# A minibinder at the helix and loops of a molybdenum ABC transporter ATP-binding protein

A leucine on one helix marked the binding site on the target, the molybdenum ABC transporter ATP-binding protein from Hyphomicrobiales. Near it lay the target's N-terminal segment and a loop bearing a glutamate and a methionine. The starting binder had 63 residues and three helices, the first two facing the site. Every structure and binding outcome described here came from computation, with no experimental measurement.

Target sequence: MAIDIPVLAAIRAAGKTPVDATLAEAAAVLRSWGVNVRGIVQEEVDGVDGAKPTTQLRDVSDGSLMQISQDLGPNARGCRLDPGALAEATRRLETIVEGGADLLILNRFGRSESEGTGLRPIIENAILSGIPVLIAVRDEYIPAWDMFHEGMATWLPAETNAVLDWYRTTVAKPYTEAPAA

Starting binder: MAIDKYGEPELRRLLRGFFKENPEFPVMETFRKVREYQADPGASPEFWARFGPKFDAYAAAQQ

A model of the two together, with the target as the first chain:
């Protein structure tokens, strides 16, 4: 009995490329087509009254915010996600994978993931459950990403239409209902 | 081996449970090896010597 090849795609998070906007827009469009898209994206929120910008995680299905980033001092470049908040987001994502989804969108493959923690177990469990995964990969961790997926992933351009085309040609199967064009 | 006994939904479920109890096995490498075995049962004999008996024991305990 054969296990199908995993459906796994990545977008490069290089430089000022707007990967967060791409993931969020693609999720919104797919959901408007009736696709059960779950997962999280990052958002940068400008500071108020001279405060440093903050980083938040947003659930793509209901828009809820999962975290406010911390100020790491005057020499930090922006803010960082709270490790405890990421652990809580991970627990939520585990429940999502157990319940199933048509597509799981994850905000980043980075240092934690290259070291075997963070969102990496979520990706693995989604693959084992047959749930398609789309994730952004930080430039400096592309070699770790390449080793991790064992040749079972593909790269997409950082463009909403590329994600939508990938979904329709690779993720969707022939069945009685298809997403609206 | 147990890998030969189960259809895809049950095999995926057993693999998910197996990795929780046996975290020393890299998930993606193991998944690739399982797919490889389905096309060529003789491939990667050193991997299967390590993985096969443990997965067989795990699957038997779930019956």
């Amino acid at each position: 009995m054969a296990i199908d090849i995993p459906v796994l795609a990545a977008i490069r998070a290089a430089g000022k490329t707007p990967v967060d906007a791409t993931l969020a827009e693609a999720a919104a469009v797919l959901r408007s087509w009736g696709v059960n898209v779950r997962g999280i994206v990052q958002e940068e929120v400008d500071g108020v009254d001279g405060a440093k910008p903050t980083t938040q995680l947003r659930d793509v299905s209901d828009g809820s915010l999962m975290q406010i980033s911390q100020d790491l001092g005057p020499n930090a470049r922006g803010c960082r996600l709270d490790p405890g908040a990421l652990a809580e987001a991970t627990r939520r994502l585990e429940t999502i994978v157990e319940g199933g989804a048509d597509l799981l969108i994850l905000n980043r493959f980075g240092r934690s993931e290259s070291e075997g923690t963070g969102l990496r177990p979520i990706i693995e469990n989604a693959i084992l459950s047959g749930i398609p995964v789309l994730i952004a990969v930080r430039d400096e961790y592309i070699p770790a990403w390449d080793m991790f997926h064992e040749g079972m992933a593909t790269w997409l351009p950082a463009e909403t239409n590329a994600v939508l085309d990938w979904y329709r040609t690779t993720v969707a199967k022939p069945y009685t209902e298809a997403p609206a064009a | 081996m147990a890998i030969d006994k189960y259809g895809e939904p049950e095999l995926r479920r057993l693999l998910r449970g197996f990795f929780k109890e046996n975290p020393e096995f890299p998930v993606m490498e193991t998944f690739r090896k399982v797919r490889e075995y389905q096309a060529d049962p003789g491939a990667s004999p050193e991997f299967w010597a390590r993985f096969g008996p443990k997965f067989d024991a795990y699957a038997a305990a779930q019956q």

Each mutant was made from the best design so far and compared with it. All mutations were in the binder.

## The L128 patch and the target's N-terminus

The first mutant combined L15I and K20R in the first helix. Binder L15 had grazed target I3 and L128, while K20 had no stable contact. Predicted affinity fell sharply, and no reliable pose emerged. Isoleucine branches close to the backbone and may have disturbed helix packing, although K20R could also have contributed.

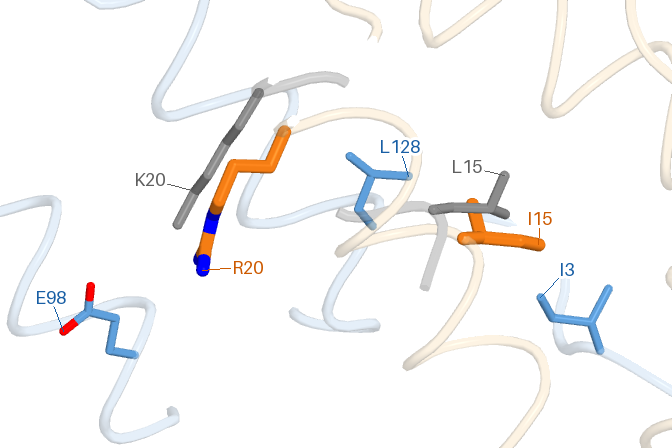
L15I and K20R near target I3, E98 and L128, with old side chains in gray, new ones in orange and target residues in blue. Throughout, dashed lines are the polar contacts of just the one model drawn; the discussion ignores those that don't recur across predictions.

G7E and R12F came next. Binder G7 had only brushed target M1, whereas R12 lay against target L128 and hydrogen-bonded to the backbone of I127 and L128. The mutant was a much poorer predicted binder, and its position on the target was uncertain. Phenylalanine cannot donate those hydrogen bonds, a plausible cause alongside the loss of a flexible glycine.

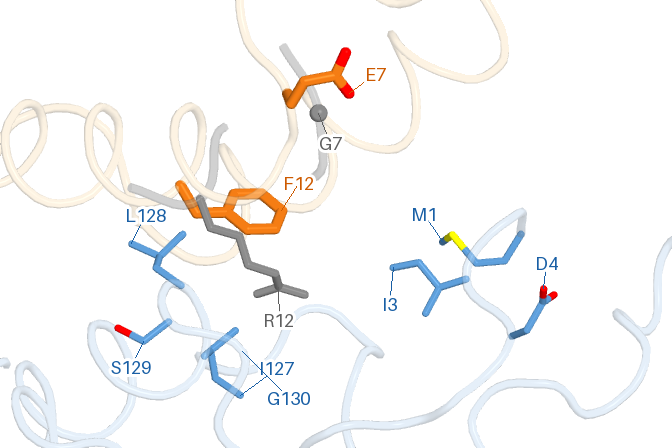
R12F and G7E with target M1, I3, D4 and I127 to G130.

Of the residues changed by E21L, T30A and Q38R, only Q38 had engaged the target, packing against its A2 and hydrogen-bonding to the backbone of its M1 and I3. Predicted affinity was lower. R38 merely skimmed target I3, binder R35 lost contact with target D4, and L21 and A30 stayed clear. A looser hold on the N-terminus may have been responsible.

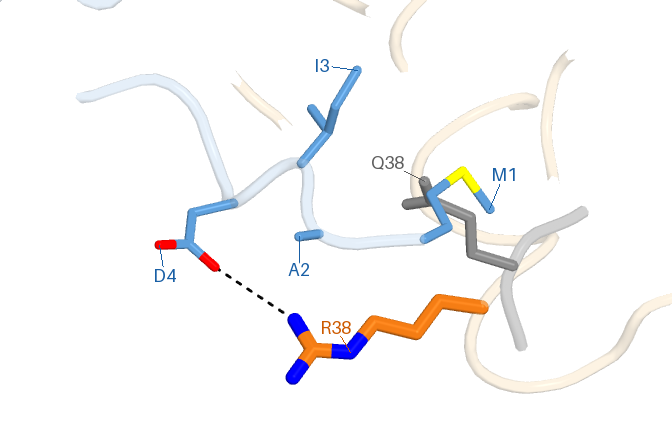
Q38R beside target M1, A2, I3 and D4.

E8H, R35W and Q38F altered that same region. Besides Q38, binder E8 and R35 had bonded to the target's N-terminal backbone and packed against its I3, with E8 near the like charge of target D4. Predicted affinity was essentially unchanged, and the starting design was retained. H8 rested on target I3 and D4, W35 on I3 and I5, and F38 had no lasting contact. Packing and relief of charge repulsion perhaps offset the lost hydrogen bonds.

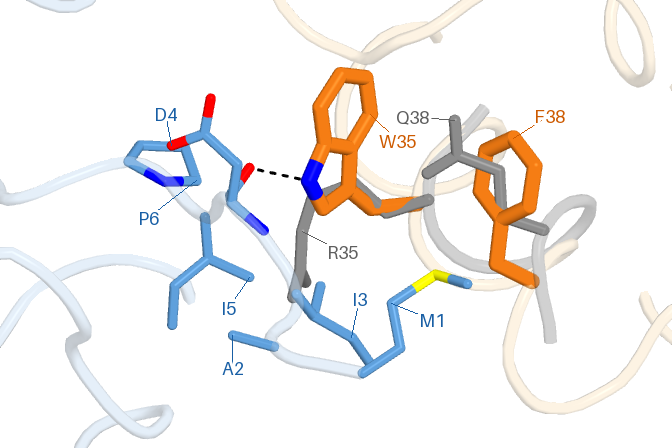
R35W and Q38F along target M1 to P6.

R35E and Q38M again replaced the second helix's hydrogen-bond donors to the target's M1 and I3 backbone. This pair gave a poorer predicted binder. E35 touched only target I5 and M38 only target A2, while binder M28 left target E124. The thinner contact with the N-terminus offered a likely explanation, without singling out either mutation.

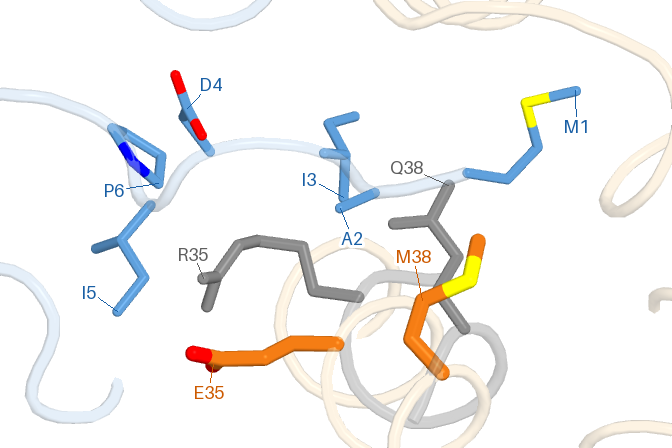
R35E and Q38M along target M1 to P6.

G7P was paired with M28L. Binder G7 had scarcely met target M1, but M28 had reached across target E124, I127, F148, H149 and M152. Predicted affinity dropped steeply, and the complex could not be modelled with confidence. Proline may have constrained the loop, or the branched leucine may have fitted less well than flexible methionine.

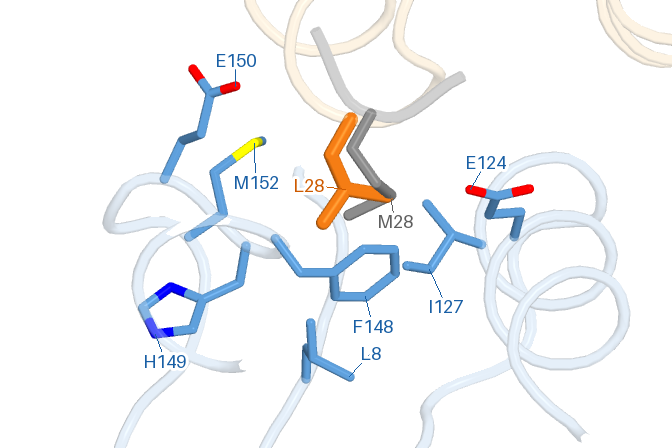
M28L among target E124, I127, F148, H149 and M152.

In the mutant carrying Y6N, R16N and K20R, the main contact at stake was binder R16, which packed against target L128 and hydrogen-bonded to S129. Y6 had just grazed target M1, and K20 had no regular partner. Predicted affinity was far lower. N16 still met L128 but made no bond to S129, N6 was out of contact, and R20 brushed target N125. Binder R12 also lost L128. Asparagine was probably too short to replace arginine, though its effect was not isolated.

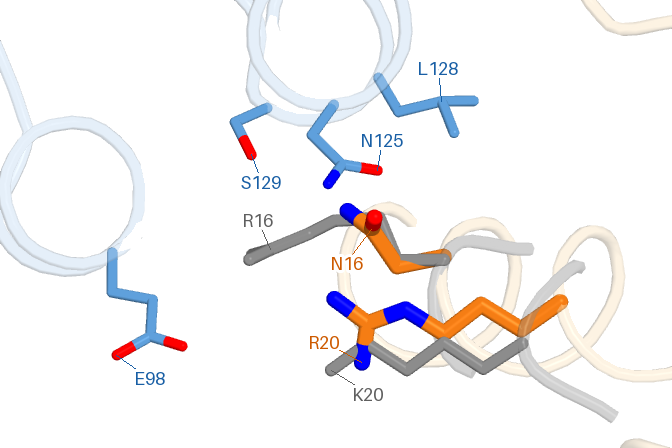
R16N and K20R near target N125, L128 and S129.

## The binder's periphery

G52D and P53A changed third-helix residues that had no consistent contact with the target. Predicted affinity rose, and this mutant became the best design so far. Neither new residue reached the target, but binder M1, I3 and D4 now met the target's N-terminus, and binder E8 withdrew from target I3 and D4. Glycine and proline both tend to disrupt helices, so a steadier fold may have shifted the pose.

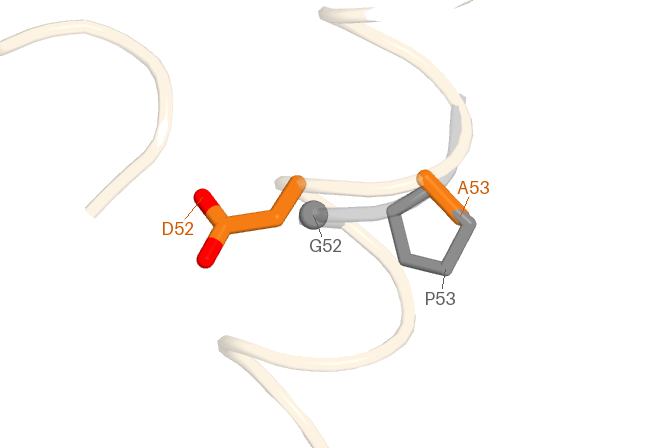
G52D and P53A, with the old binder laid onto the new pose and no target residue close enough to draw.

D4E, E24G and T30F were then added. Binder D4 had hydrogen-bonded to the backbone of target A2, while E24 and T30 had no persistent contacts. The result was a better predicted binder, and all these mutations were carried forward. None of the new residues held the target, and binder I3 lost target I3, so contacts did not explain the gain. G24 may have eased a turn, or F30 improved internal packing.

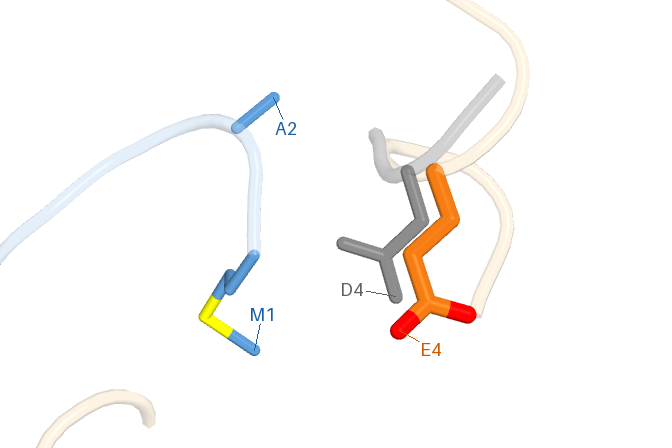
D4E near target M1 and A2.

## The hydrophobic centre and its surroundings

L15A and F31Q changed a marginal contact and a central one. Binder L15 had lightly touched target I3 and L128, and F31 had nestled among target I3, P6, I127, L128 and M152. Predicted affinity fell a long way, leaving no dependable pose. A polar amide would be expected to suit this hydrophobic patch poorly, and alanine could have left a cavity nearby.

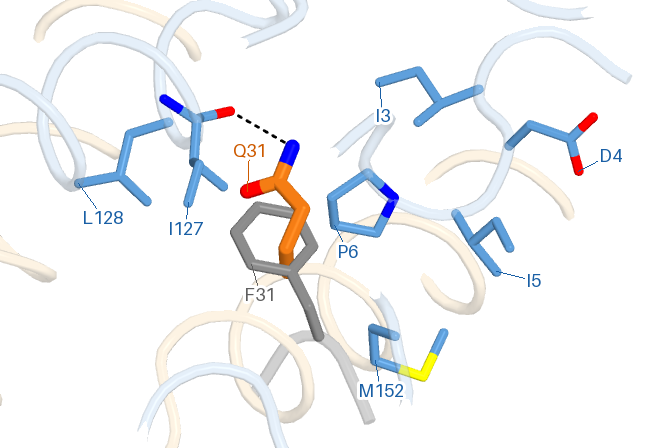
F31Q among target I3, P6, I127, L128 and M152.

V27I and E29I followed, at positions where binder V27 had lain against target E124 and L128, and E29 had grazed target E150. Predicted affinity held about level, and neither mutation was kept. I27 retained valine's partners and I29 packed against E150, while binder Q38 lost the hydrogen bond it had by then formed to target D4. The added hydrophobic bulk apparently fitted without net benefit.

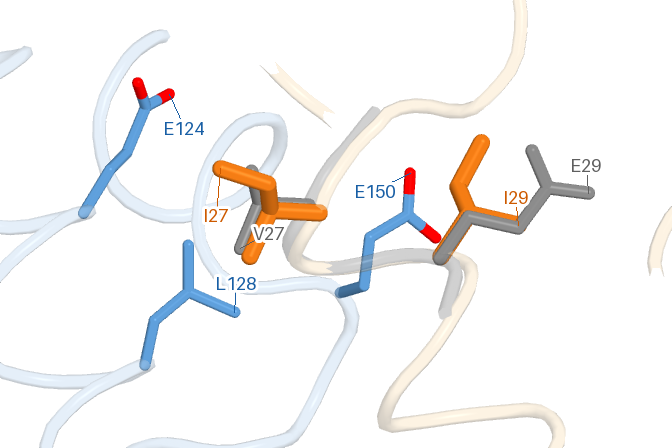
V27I and E29I beside target E124, L128 and E150.

G24E, F30T and D52G restored starting residues at positions that had no steady hold on the target. This was a far poorer predicted binder. The restored residues also stayed off the target, yet binder L11 lost target A2, M28 lost target I127, and F31 lost target P6. At least one of G24, F30 and D52 therefore seemed to support the interface indirectly.

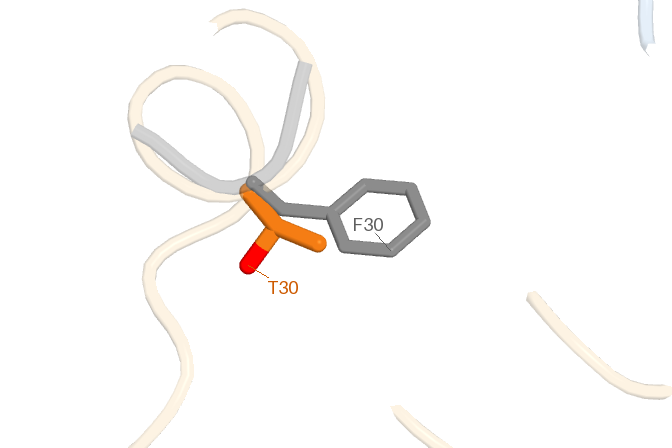
F30T, with no target residue close enough to draw.

## The E150 loop and the N-terminal edge

P26Y, R35E and Q38V were combined next. Binder P26 had skimmed target E150, and Q38 had bonded to target D4. R35 now lay against target I5 and M152 and hydrogen-bonded to the G151 backbone. Predicted affinity scarcely moved, and the best design so far stood. Y26 had no stable contact, E35 kept M152, and V38 met target M1. Arginine at 35 thus appeared dispensable in this setting, although the other mutations might have masked a cost.

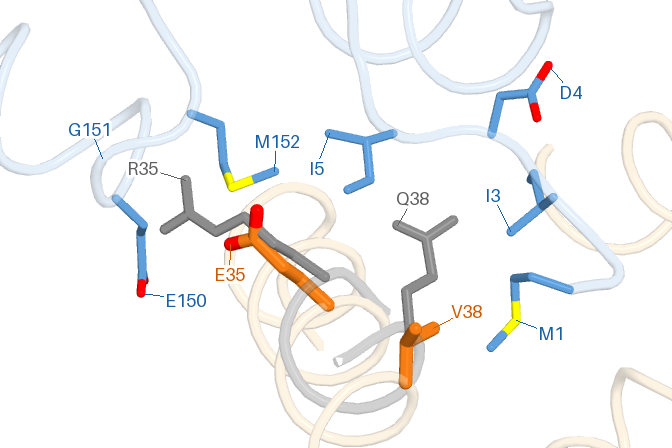
R35E and Q38V near target M1, D4, I5, G151 and M152.

L15T, E29A and R35A shortened several side chains. Binder L15 had brushed target I3 and L128, E29 had brushed target E150, and R35 had spanned target I5, G151 and M152. Predicted affinity was much lower. T15, A29 and A35 only grazed target L128, E150 and M152, respectively, and binder L11 and R12 lost contacts too. Those further losses suggested a disturbed first helix, perhaps compounded by reduced packing at 35.

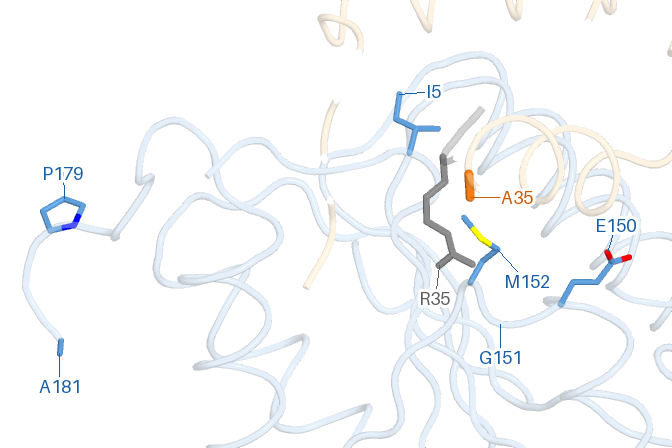
R35A near target I5, E150, G151 and M152.

L15K and R32H replaced the leucine at the fringe of target I3 and L128 and the arginine that formed a salt bridge with target E150. Predicted affinity plunged, and no trustworthy pose was found. Histidine is shorter than arginine and mostly neutral, making it a weak partner for glutamate. Lysine may also have been ill suited to a position that seemed to favor leucine.

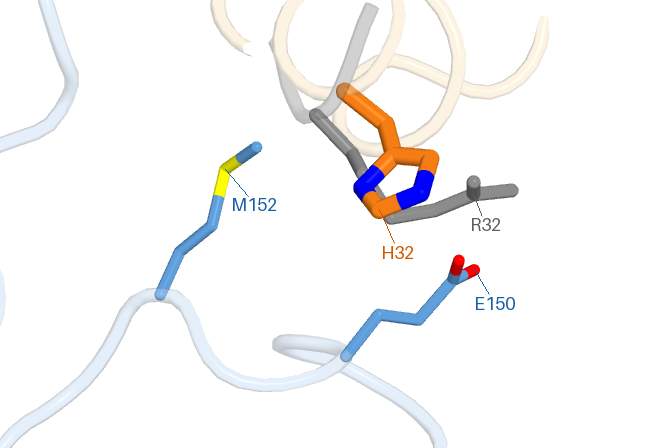
R32H beside target E150 and M152.

Q38A removed the side chain bonded to target D4, while Y58F changed a third-helix residue with no regular target contact. Predicted affinity was about the same, so the mutant was set aside. A38 touched target M1, F58 remained away from the target, and nearby contacts rearranged. The Q38 hydrogen bond probably contributed little in this pose.

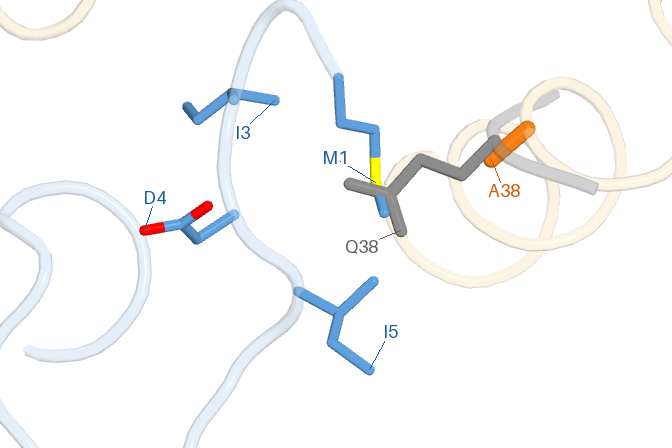
Q38A near target M1, I3, D4 and I5.

M28L was then paired with R35M. Binder M28 had packed against target I127, F148, H149, E150 and M152, and R35 had linked target I5 and M152 with the G151 backbone. Predicted affinity fell. L28 kept all of methionine's partners and M35 preserved the packing, but the hydrogen bonds to target G151 and, from binder Q38, to target D4 disappeared. Other mutants had tolerated losing those bonds, so a subtly poorer fit of leucine was plausible, though unproven.

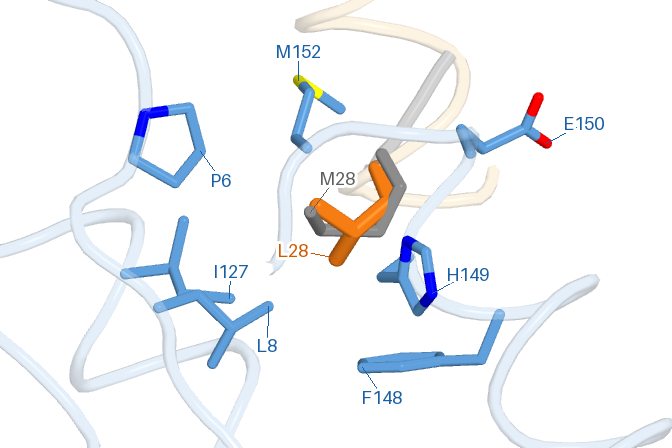
M28L among target I127, F148, H149, E150 and M152.

P26S and A59V altered a loop residue that had grazed target E150 and a third-helix residue without stable target contact. Predicted affinity was higher, and both mutations were kept. S26 still only brushed E150, and V59 stayed off the target. Binder R12 gained a hydrogen bond to the target's I127 backbone, while Q38 lost its bond to target D4. A small adjustment of the fold may have seated the first helix better.

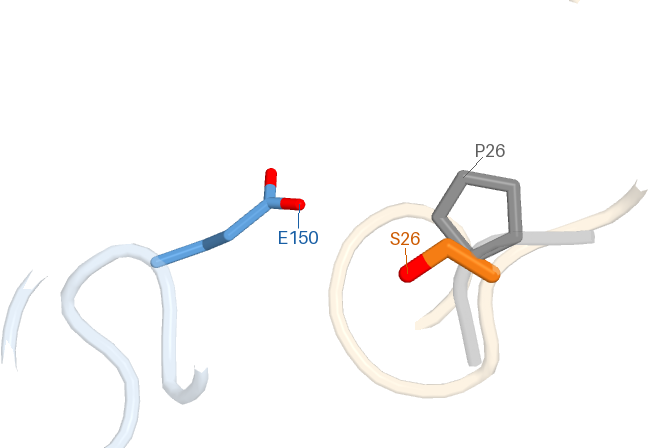
P26S beside target E150.

## The interface as a whole

That last mutant was the best design overall, carrying D4E, E24G, P26S, T30F, G52D, P53A and A59V. It had a confidently modelled interface and was a far better predicted binder than the starting design.

Final binder: MAIEKYGEPELRRLLRGFFKENPGFSVMEFFRKVREYQADPGASPEFWARFDAKFDAYVAAQQ

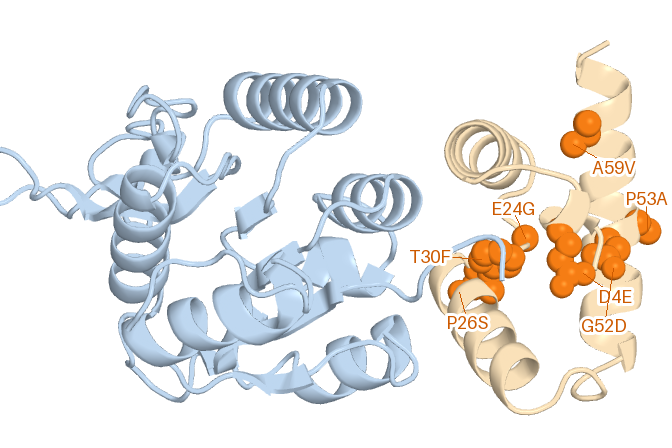
The whole final complex, with the target in pale blue, the binder in pale orange and side chains that differ from the start as orange spheres.

The predictions favored a hydrophobic centre bordered by long polar side chains. Binder F19 and V27 covered target L128, an aromatic F31 bridged target I3, P6, I127 and L128, and a flexible M28 lay against target I127, F148, H149 and M152. Around them, binder R12 bonded to the target's I127 and L128 backbone, R16 to target S129, and R32 to target E150. Position 27 accommodated isoleucine, and positions 35 and 38 accepted varied side chains in some combinations.

The predictions argued against a polar residue at binder position 31, leucine at 28, and the loss of arginine at 12, 16 or 32. Every mutant lacking binder L15 was also a much poorer predicted binder, despite that residue's slight contact with the target. Because mutations always came in groups, these preferences remained inferences. The gains in predicted affinity came from keeping the central residues and changing loops and helix positions with little direct hold on the target, plausibly steadying the fold that presented them.